Side-chain swaps in a nanobody against an SCP2 domain-containing protein

Target, an SCP2 domain-containing protein from Chloroflexota: MAVFKDSQQFYDTVGELMQRAKTDPAIGPKIAKSGVIIQFKYTDPEAMTTVNAKAKPTQPGAFVDVVNGPTDLKPDIQMTMQADVAHQFWQGKLNLVEALAKKKIILKGNQLKVLGLLPAVEPLYKKYPELLKEKGMENLISN

Starting nanobody (the binder, numbered sequentially rather than by an antibody scheme): QVQLQESGGGLVQPGGSLRLSCAASGTTFSGHLTGWYRQAPGKERELVASILSADDTGYAESVEGRFTISRDNVKNTLYLQMNSLKPEDTAMYYCRDLTTESWGQGTQVTVSS

Predicted starting complex, target first:
């Protein structure tokens, strides 16, 4: 069973987490140092988030730009997964190395760049469940 | 028990080449994320190359274009071809199966004139 009922619910949760990360001084600058464009393609529901650390940010207060939805940006790294996999990952319930090995996440591009970003995004594992509670979606946390 | 055994290290002059091998037992590399780390004196271990499949590899910027990771899933052996070696490549090189979180014992590479 899919966790999210539609793409808008996905953007309101996982997508919103990324929007919050772009302006977080504990997280954003570390992502900016990657110097790459990372695109996340999701299925069930279909969604797309693109994080641009390659160009100077243009969004207010941002260390990197984040686009939820379609974009003309060409990614350096593309990660493809079911939306439910992203939901498990941001709850800290899924190891990236295991997900790659089991093909739950398909990565195109330089693996070392993504592996190197894991420590930078670790604070989001606590922030994601809190975001779900803020939106009245705490029933999703145990999935 | 998973065991990873490196070989192929040694002393080489700048500009030279070495090929490291890592034979695995107690696990199969096929389908796993595997790689080579190195640790220079006084520094932390760093991942320099990784491979999930023949088409899915990654390299640190410091070695890209000079090092090539490959894997023979029939022989269950991971390789690192190191060309155009520099003194800063001097380190203990470790094989790792990142999927099983297993380490080899390491093989020393020394690049010195």
């Amino acid at each position: 069973m899919a966790v999210f009922k539609d793409s808008q619910q996905f953007y309101d949760t996982v997508g919103e987490l990324m929007q919050r990360a772009k302006t977080d001084p504990a997280i954003g600058p570390k992502i900016a140092k990657s110097g790459v464009i990372i695109q996340f393609k999701y299925t069930d529901p279909e969604a797309m988030t693109t994080v641009n650390a390659k160009a100077k940010p243009t969004q207010p207060g941002a260390f990197v730009d984040v686009v939820n939805g379609p974009t003309d940006l060409k990614p350096d790294i593309q990660m493809t997964m079911q939306a439910d996999v992203a939901h498990q990952f941001w709850q800290g319930k899924l190891n990236l190395v295991e997900a790659l090995a089991k093909k739950k996440i398909i990565l195109k591009g330089n693996q070392l760049k993504v592996l190197g970003l894991l420590p930078a995004v670790e604070p989001l594992y606590k922030k994601y469940p809190e975001l779900l509670k803020e939106k009245g979606m705490e029933n999703l946390i145990s999935n | 028990q998973v065991q990873l055994q490196e070989s192929g290290g040694g002393l080489v002059q700048p500009g030279g080449s070495l090929r490291l091998s890592c034979a695995a037992s107690g696990t199969t590399f096929s389908g796993h994320l595997t790689g080579w780390y190195r640790q220079a004196p006084g520094k932390e271990r760093e991942l320099v190359a990784s491979i999930l499949s023949a088409d899915d590899t990654g390299y640190a910027e410091s070695v890209e274009g000079r090092f090539t990771i490959s894997r023979d899933n029939v022989k269950n052996t991971l390789y690192l071809q190191m060309n155009s070696l520099k003194p800063e490549d001097t380190a203990m090189y470790y094989c790792r199966d990142l999927t099983t979180e297993s380490w080899g014992q390491g093989t020393q590479v020394t690049v010195s004139s």

Every structure and binding effect described here was computed, not measured.

Step 1. The binder swap p.Asp56His, in CDR2, was predicted to bind much more weakly than the starting design. Asp56 had formed a backbone hydrogen bond to target Gln111, whereas the variant could not be placed reliably on the target. Histidine retains that backbone, so the contacts did not explain the loss.

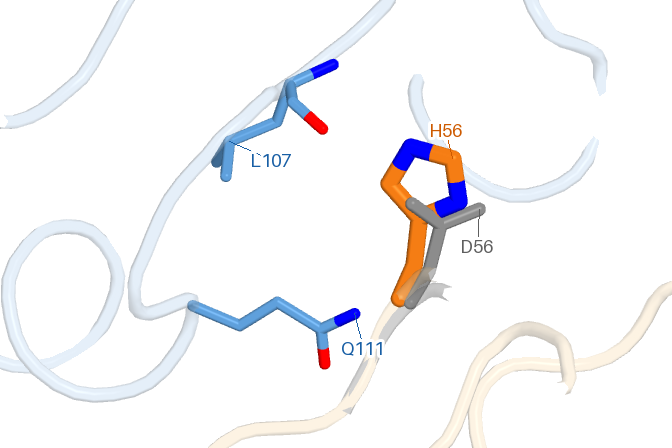
The p.Asp56His variant overlaid on the earlier pose near target Leu107 and Gln111, with the old side chain gray, the new one orange and target residues blue. Here and below, any dashes link polar atoms that lie close in one sampled model; the discussion ignores those that don't recur across predictions.

Step 2. With p.Ser53Glu + p.Asp56Asn, both in CDR2, predicted binding was tighter. Ser53 had lacked a stable partner, but Glu53 formed a salt bridge with target Lys103. Asn56 kept the backbone bond to target Gln111 and added hydrogen bonds to that residue and to the target Leu107 backbone, consistent with an amide's ability to donate as well as accept. Binder Gly58 also gained a backbone bond to Gln111. Either swap could have helped, and the pair became the incumbent.

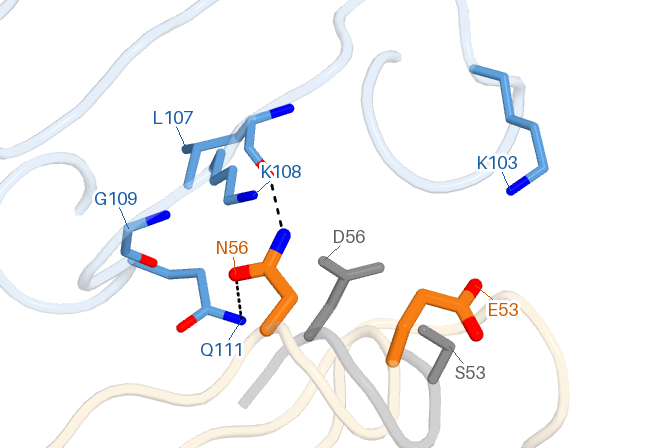
The swaps p.Ser53Glu + p.Asp56Asn with target Lys103, Leu107, Lys108, Gly109 and Gln111.

Step 3. Combining p.Ser50Asn + p.Leu98Arg gave a design predicted to bind far more weakly than the incumbent. Ser50 in CDR2 had grazed target Gln111 and Leu112, and Leu98 in CDR3 had lain at the edge of target Val97 and Leu115. No dependable complex emerged. Crowding at position 50 or a charge beside nonpolar residues could have been responsible.

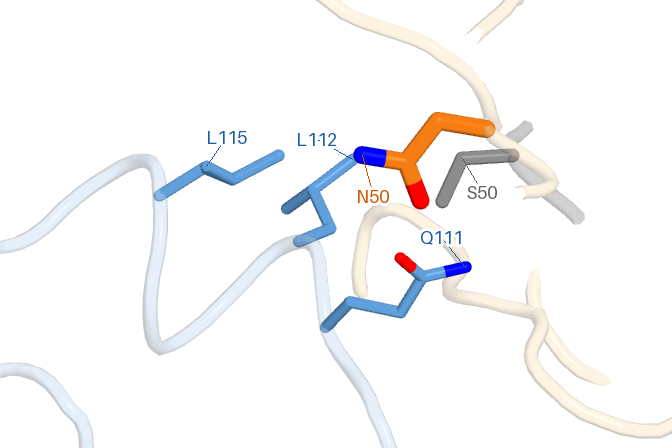
The p.Ser50Asn swap with target Gln111, Leu112 and Leu115.

Step 4. The CDR2 swap p.Tyr59Asn left predicted binding essentially unchanged. Both residues hydrogen-bonded to target Asn110 through their backbone, suggesting that the aromatic ring contributed little. The incumbent was retained.

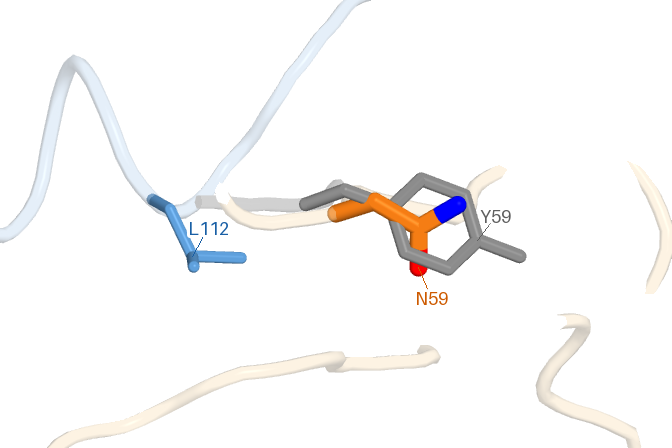
The p.Tyr59Asn swap near target Leu112.

Step 5. The pair p.Leu33Pro + p.Thr57Ile was expected to bind much more weakly. Leu33 in CDR1 had rested against target Val97 and Leu115, while Thr57 in CDR2 had skimmed target Gly109, Asn110 and Gln111. The variant's position on the target was uncertain. Proline may have removed nonpolar contact and strained the backbone, although its effect was not separated from that of isoleucine.

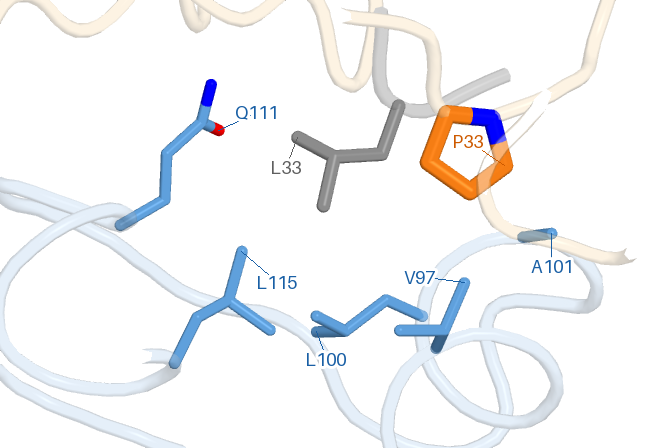
The p.Leu33Pro swap with target Val97, Leu100, Ala101, Gln111 and Leu115.

Step 6. For p.Leu52Phe, in CDR2, the prediction was far weaker binding. Leu52 had made only light contact with target Leu100 and Gln111, yet its replacement left no trustworthy binding geometry. The site may have lacked room for a rigid aromatic ring.

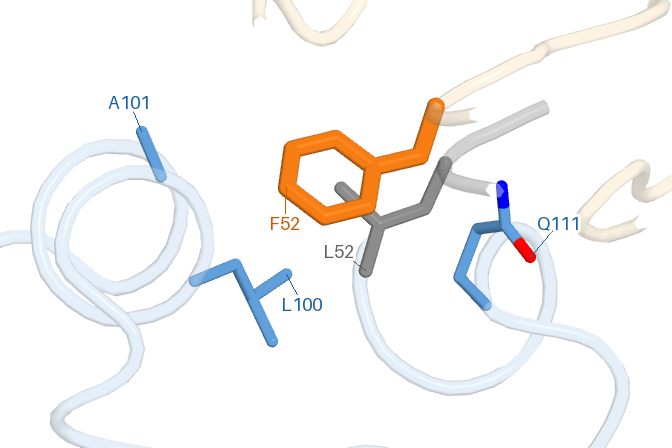
The p.Leu52Phe swap with target Leu100, Ala101 and Gln111.

Step 7. A design carrying p.Ser50Thr + p.Leu98Phe was modelled as binding much more weakly. Where the old residues had made marginal contacts, Thr50 pressed against and hydrogen-bonded to target Gln111, and Phe98 leaned on target Val97. However, binder Gly58 lost its backbone bond to Gln111. The added bulk may have shifted the interface, but the contacts did not account for so large a decline.

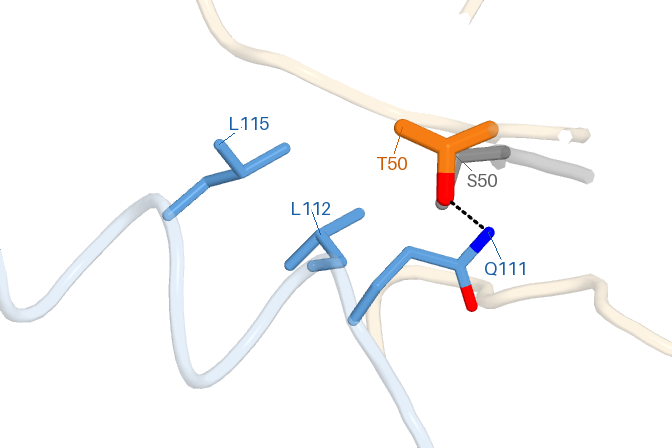
The p.Ser50Thr swap with target Gln111, Leu112 and Leu115.

Step 8. Together, the CDR2 swaps p.Ala54Pro + p.Tyr59Asn were predicted to bind much more tightly. Neither alanine nor proline at position 54 contacted the target consistently, and Asn59 preserved the backbone bond to target Asn110. Nearby, binder Leu52 settled against target Leu100 and binder Asn56 gained a hydrogen bond to the target Gly109 backbone, while the Gly58 bond disappeared. Since p.Tyr59Asn alone had been neutral, the gain pointed to Pro54, alone or with Asn59, perhaps through stiffening of the loop. Both swaps entered the incumbent.

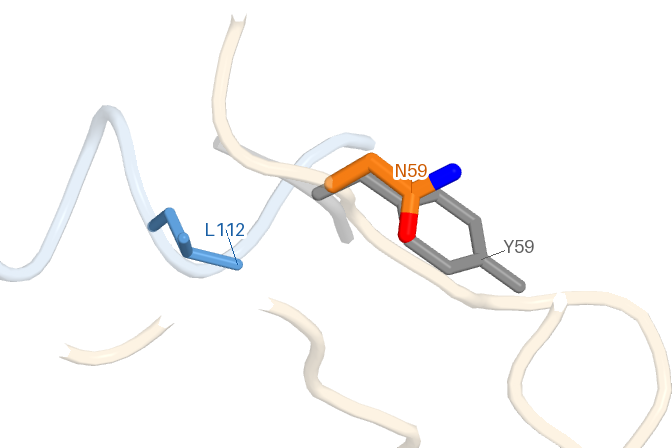
The p.Tyr59Asn swap of this step beside target Leu112.

Step 9. After p.Thr57Ser, the binder was predicted to hold the target more weakly than the incumbent did. Serine brushed target Gly109, Asn110 and Gln111 just as threonine had, and the Gly58 bond to Gln111 returned. These contacts offered no explanation, though threonine's branched side chain may have supported the local backbone shape.

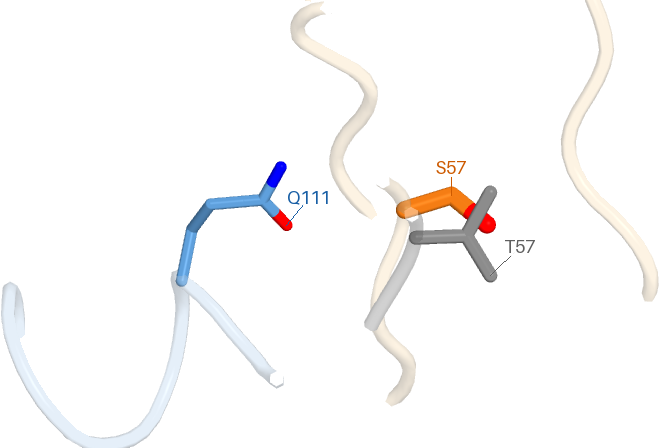
The p.Thr57Ser swap near target Gln111.

Step 10. Introducing p.Leu33Arg made predicted binding far weaker. Leu33 had nestled against target Val97, Gln111 and Leu115, and with arginine no convincing arrangement was found. A long, charged side chain probably suited this largely nonpolar patch poorly. As with the earlier proline, leucine's hydrophobic fit may have been lost.

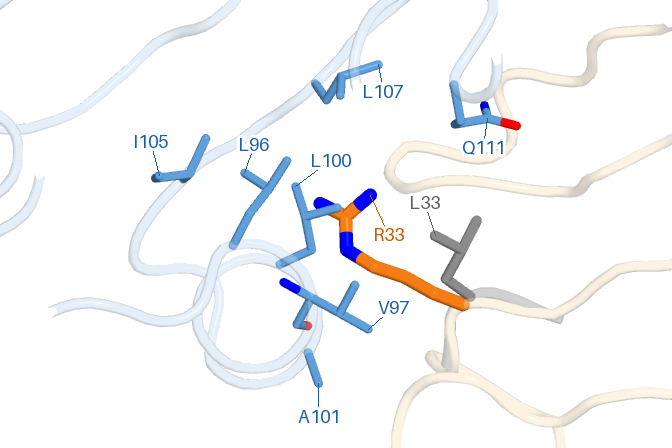
The p.Leu33Arg variant overlaid on the earlier pose, with target Leu96, Val97, Leu100, Ala101, Ile105, Leu107 and Gln111.

Step 11. The CDR3 swap p.Thr99Leu was predicted to bind more tightly. Thr99 had only just reached target Val97 and Ala101, whereas Leu99 lay firmly against both and against target Glu98. The longer, nonpolar side chain presumably covered more of this helical surface. This design became the incumbent.

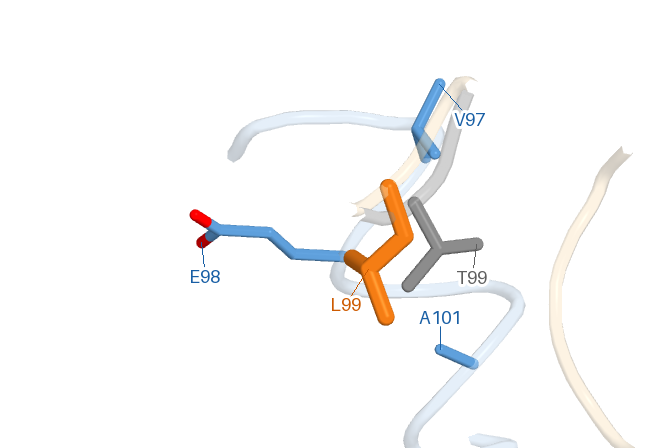
The p.Thr99Leu swap with target Val97, Glu98 and Ala101.

Step 12. Much weaker binding was computed for p.Asn56Trp + p.Asn59Val. Trp56 lay across target Lys108 and Gly109 and kept the backbone bond to target Gln111, but lost asparagine's other hydrogen bonds to Leu107, Gly109 and Gln111. Val59 maintained the backbone bond to target Asn110, and the Gly58 bond reappeared. Loss of the amide at position 56 was a likely cause, though valine's share was unknown.

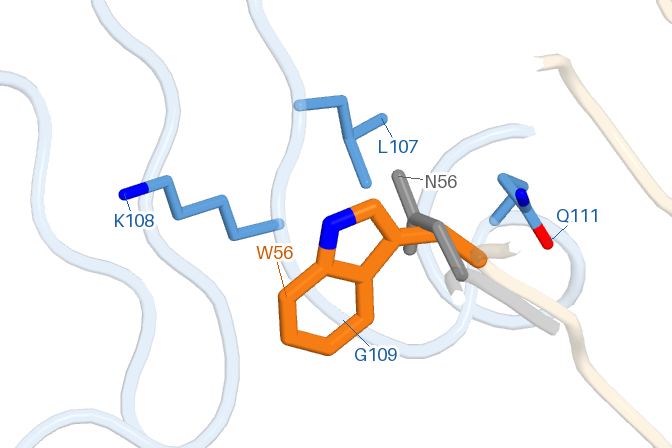
The p.Asn56Trp swap with target Leu107, Lys108, Gly109 and Gln111.

Step 13. With p.Ser50Tyr + p.Leu52Met, the nanobody was expected to bind far more weakly. In the incumbent, Ser50 hydrogen-bonded to target Gln111 and Leu52 sat against target Leu100. The variant yielded no reliable model of the complex. Tyrosine may have overfilled the space held by serine, but methionine could also have contributed.

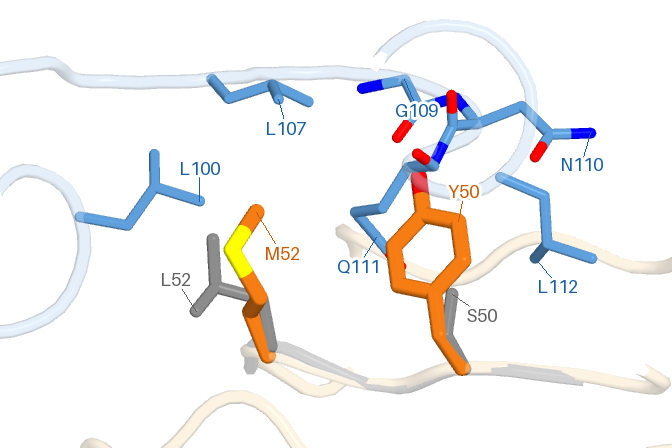
The p.Ser50Tyr + p.Leu52Met variant overlaid on the earlier pose, with target Leu100, Leu107, Gly109, Asn110, Gln111 and Leu112.

Step 14. The CDR2 pair p.Ile51Val + p.Asn56Leu was predicted to bind more weakly. Val51, like Ile51, only grazed target Gln111. Leu56 retained just the backbone bond to Gln111, and the Gly58 bond was again restored. Leucine resembles asparagine in shape but cannot form side-chain hydrogen bonds, which plausibly explained the decline, although neither swap was tested alone.

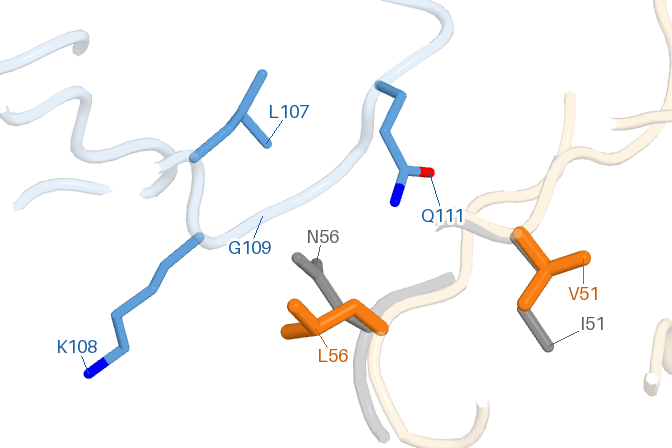
The swaps p.Ile51Val + p.Asn56Leu with target Leu107, Lys108, Gly109 and Gln111.

Step 15. The combination p.Ser50Leu + p.Asn59Ile was predicted to bind much more weakly. Leu50 replaced serine's hydrogen bond to target Gln111 with close contact to Gln111 and Leu112. Ile59 lost the backbone bond to target Asn110 and only skimmed that residue and Leu112. The salt bridge between binder Glu61 and target Lys113 also vanished, suggesting that one or both swaps had displaced this edge of the interface.

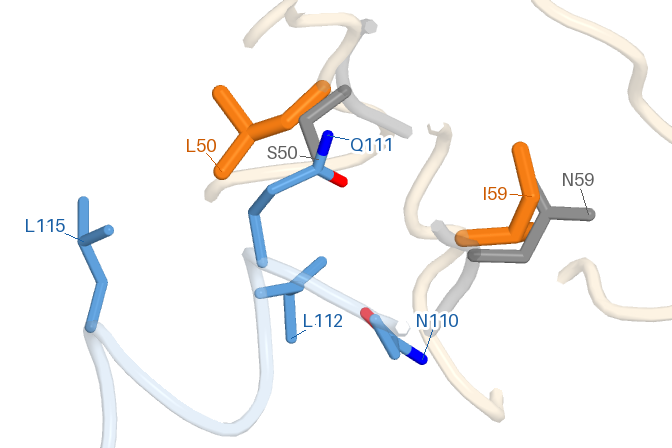
The swaps p.Ser50Leu + p.Asn59Ile with target Asn110, Gln111, Leu112 and Leu115.

The best design was the incumbent from step 11, carrying p.Ser53Glu + p.Ala54Pro + p.Asp56Asn + p.Tyr59Asn + p.Thr99Leu. It had a confidently modelled interface and was predicted to bind much more tightly than the starting nanobody.

Final sequence: QVQLQESGGGLVQPGGSLRLSCAASGTTFSGHLTGWYRQAPGKERELVASILEPDNTGNAESVEGRFTISRDNVKNTLYLQMNSLKPEDTAMYYCRDLLTESWGQGTQVTVSS

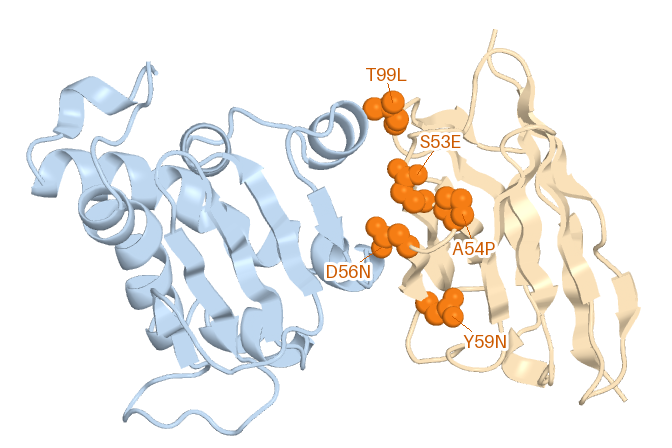
The whole final complex, with the target pale blue, the binder pale orange and the side chains that differ from the start as orange spheres.

Overall, the predictions favored aliphatic side chains against the target's helices. Binder Leu33, Leu98 and Leu99 gathered around target Val97, with Leu33 extending to Leu115 and Leu99 to Glu98 and Ala101. Binder Leu52 met target Leu100, and framework Leu47 met target Leu112.

Along the target stretch from Leu107 to Gln111, the predictions favored polar partners: a small serine at binder position 50, an amide at 56 and a backbone bond from 59, where tyrosine and asparagine performed alike. Binder Glu53 and Glu61 complemented target Lys103 and Lys113. Threonine was preferred over serine at 57, and proline at 54, introduced with Asn59, appeared to help without a steady target contact.

The predictions argued against arginine at binder position 33, phenylalanine at 52 and histidine at 56. They also disfavored proline at 33, larger residues at 50, tryptophan or leucine at 56 and arginine or phenylalanine at 98, though these were tested only in pairs. An added contact was not sufficient in itself, as the Gly58 hydrogen bond appeared in several designs predicted to bind more weakly and was absent from the best.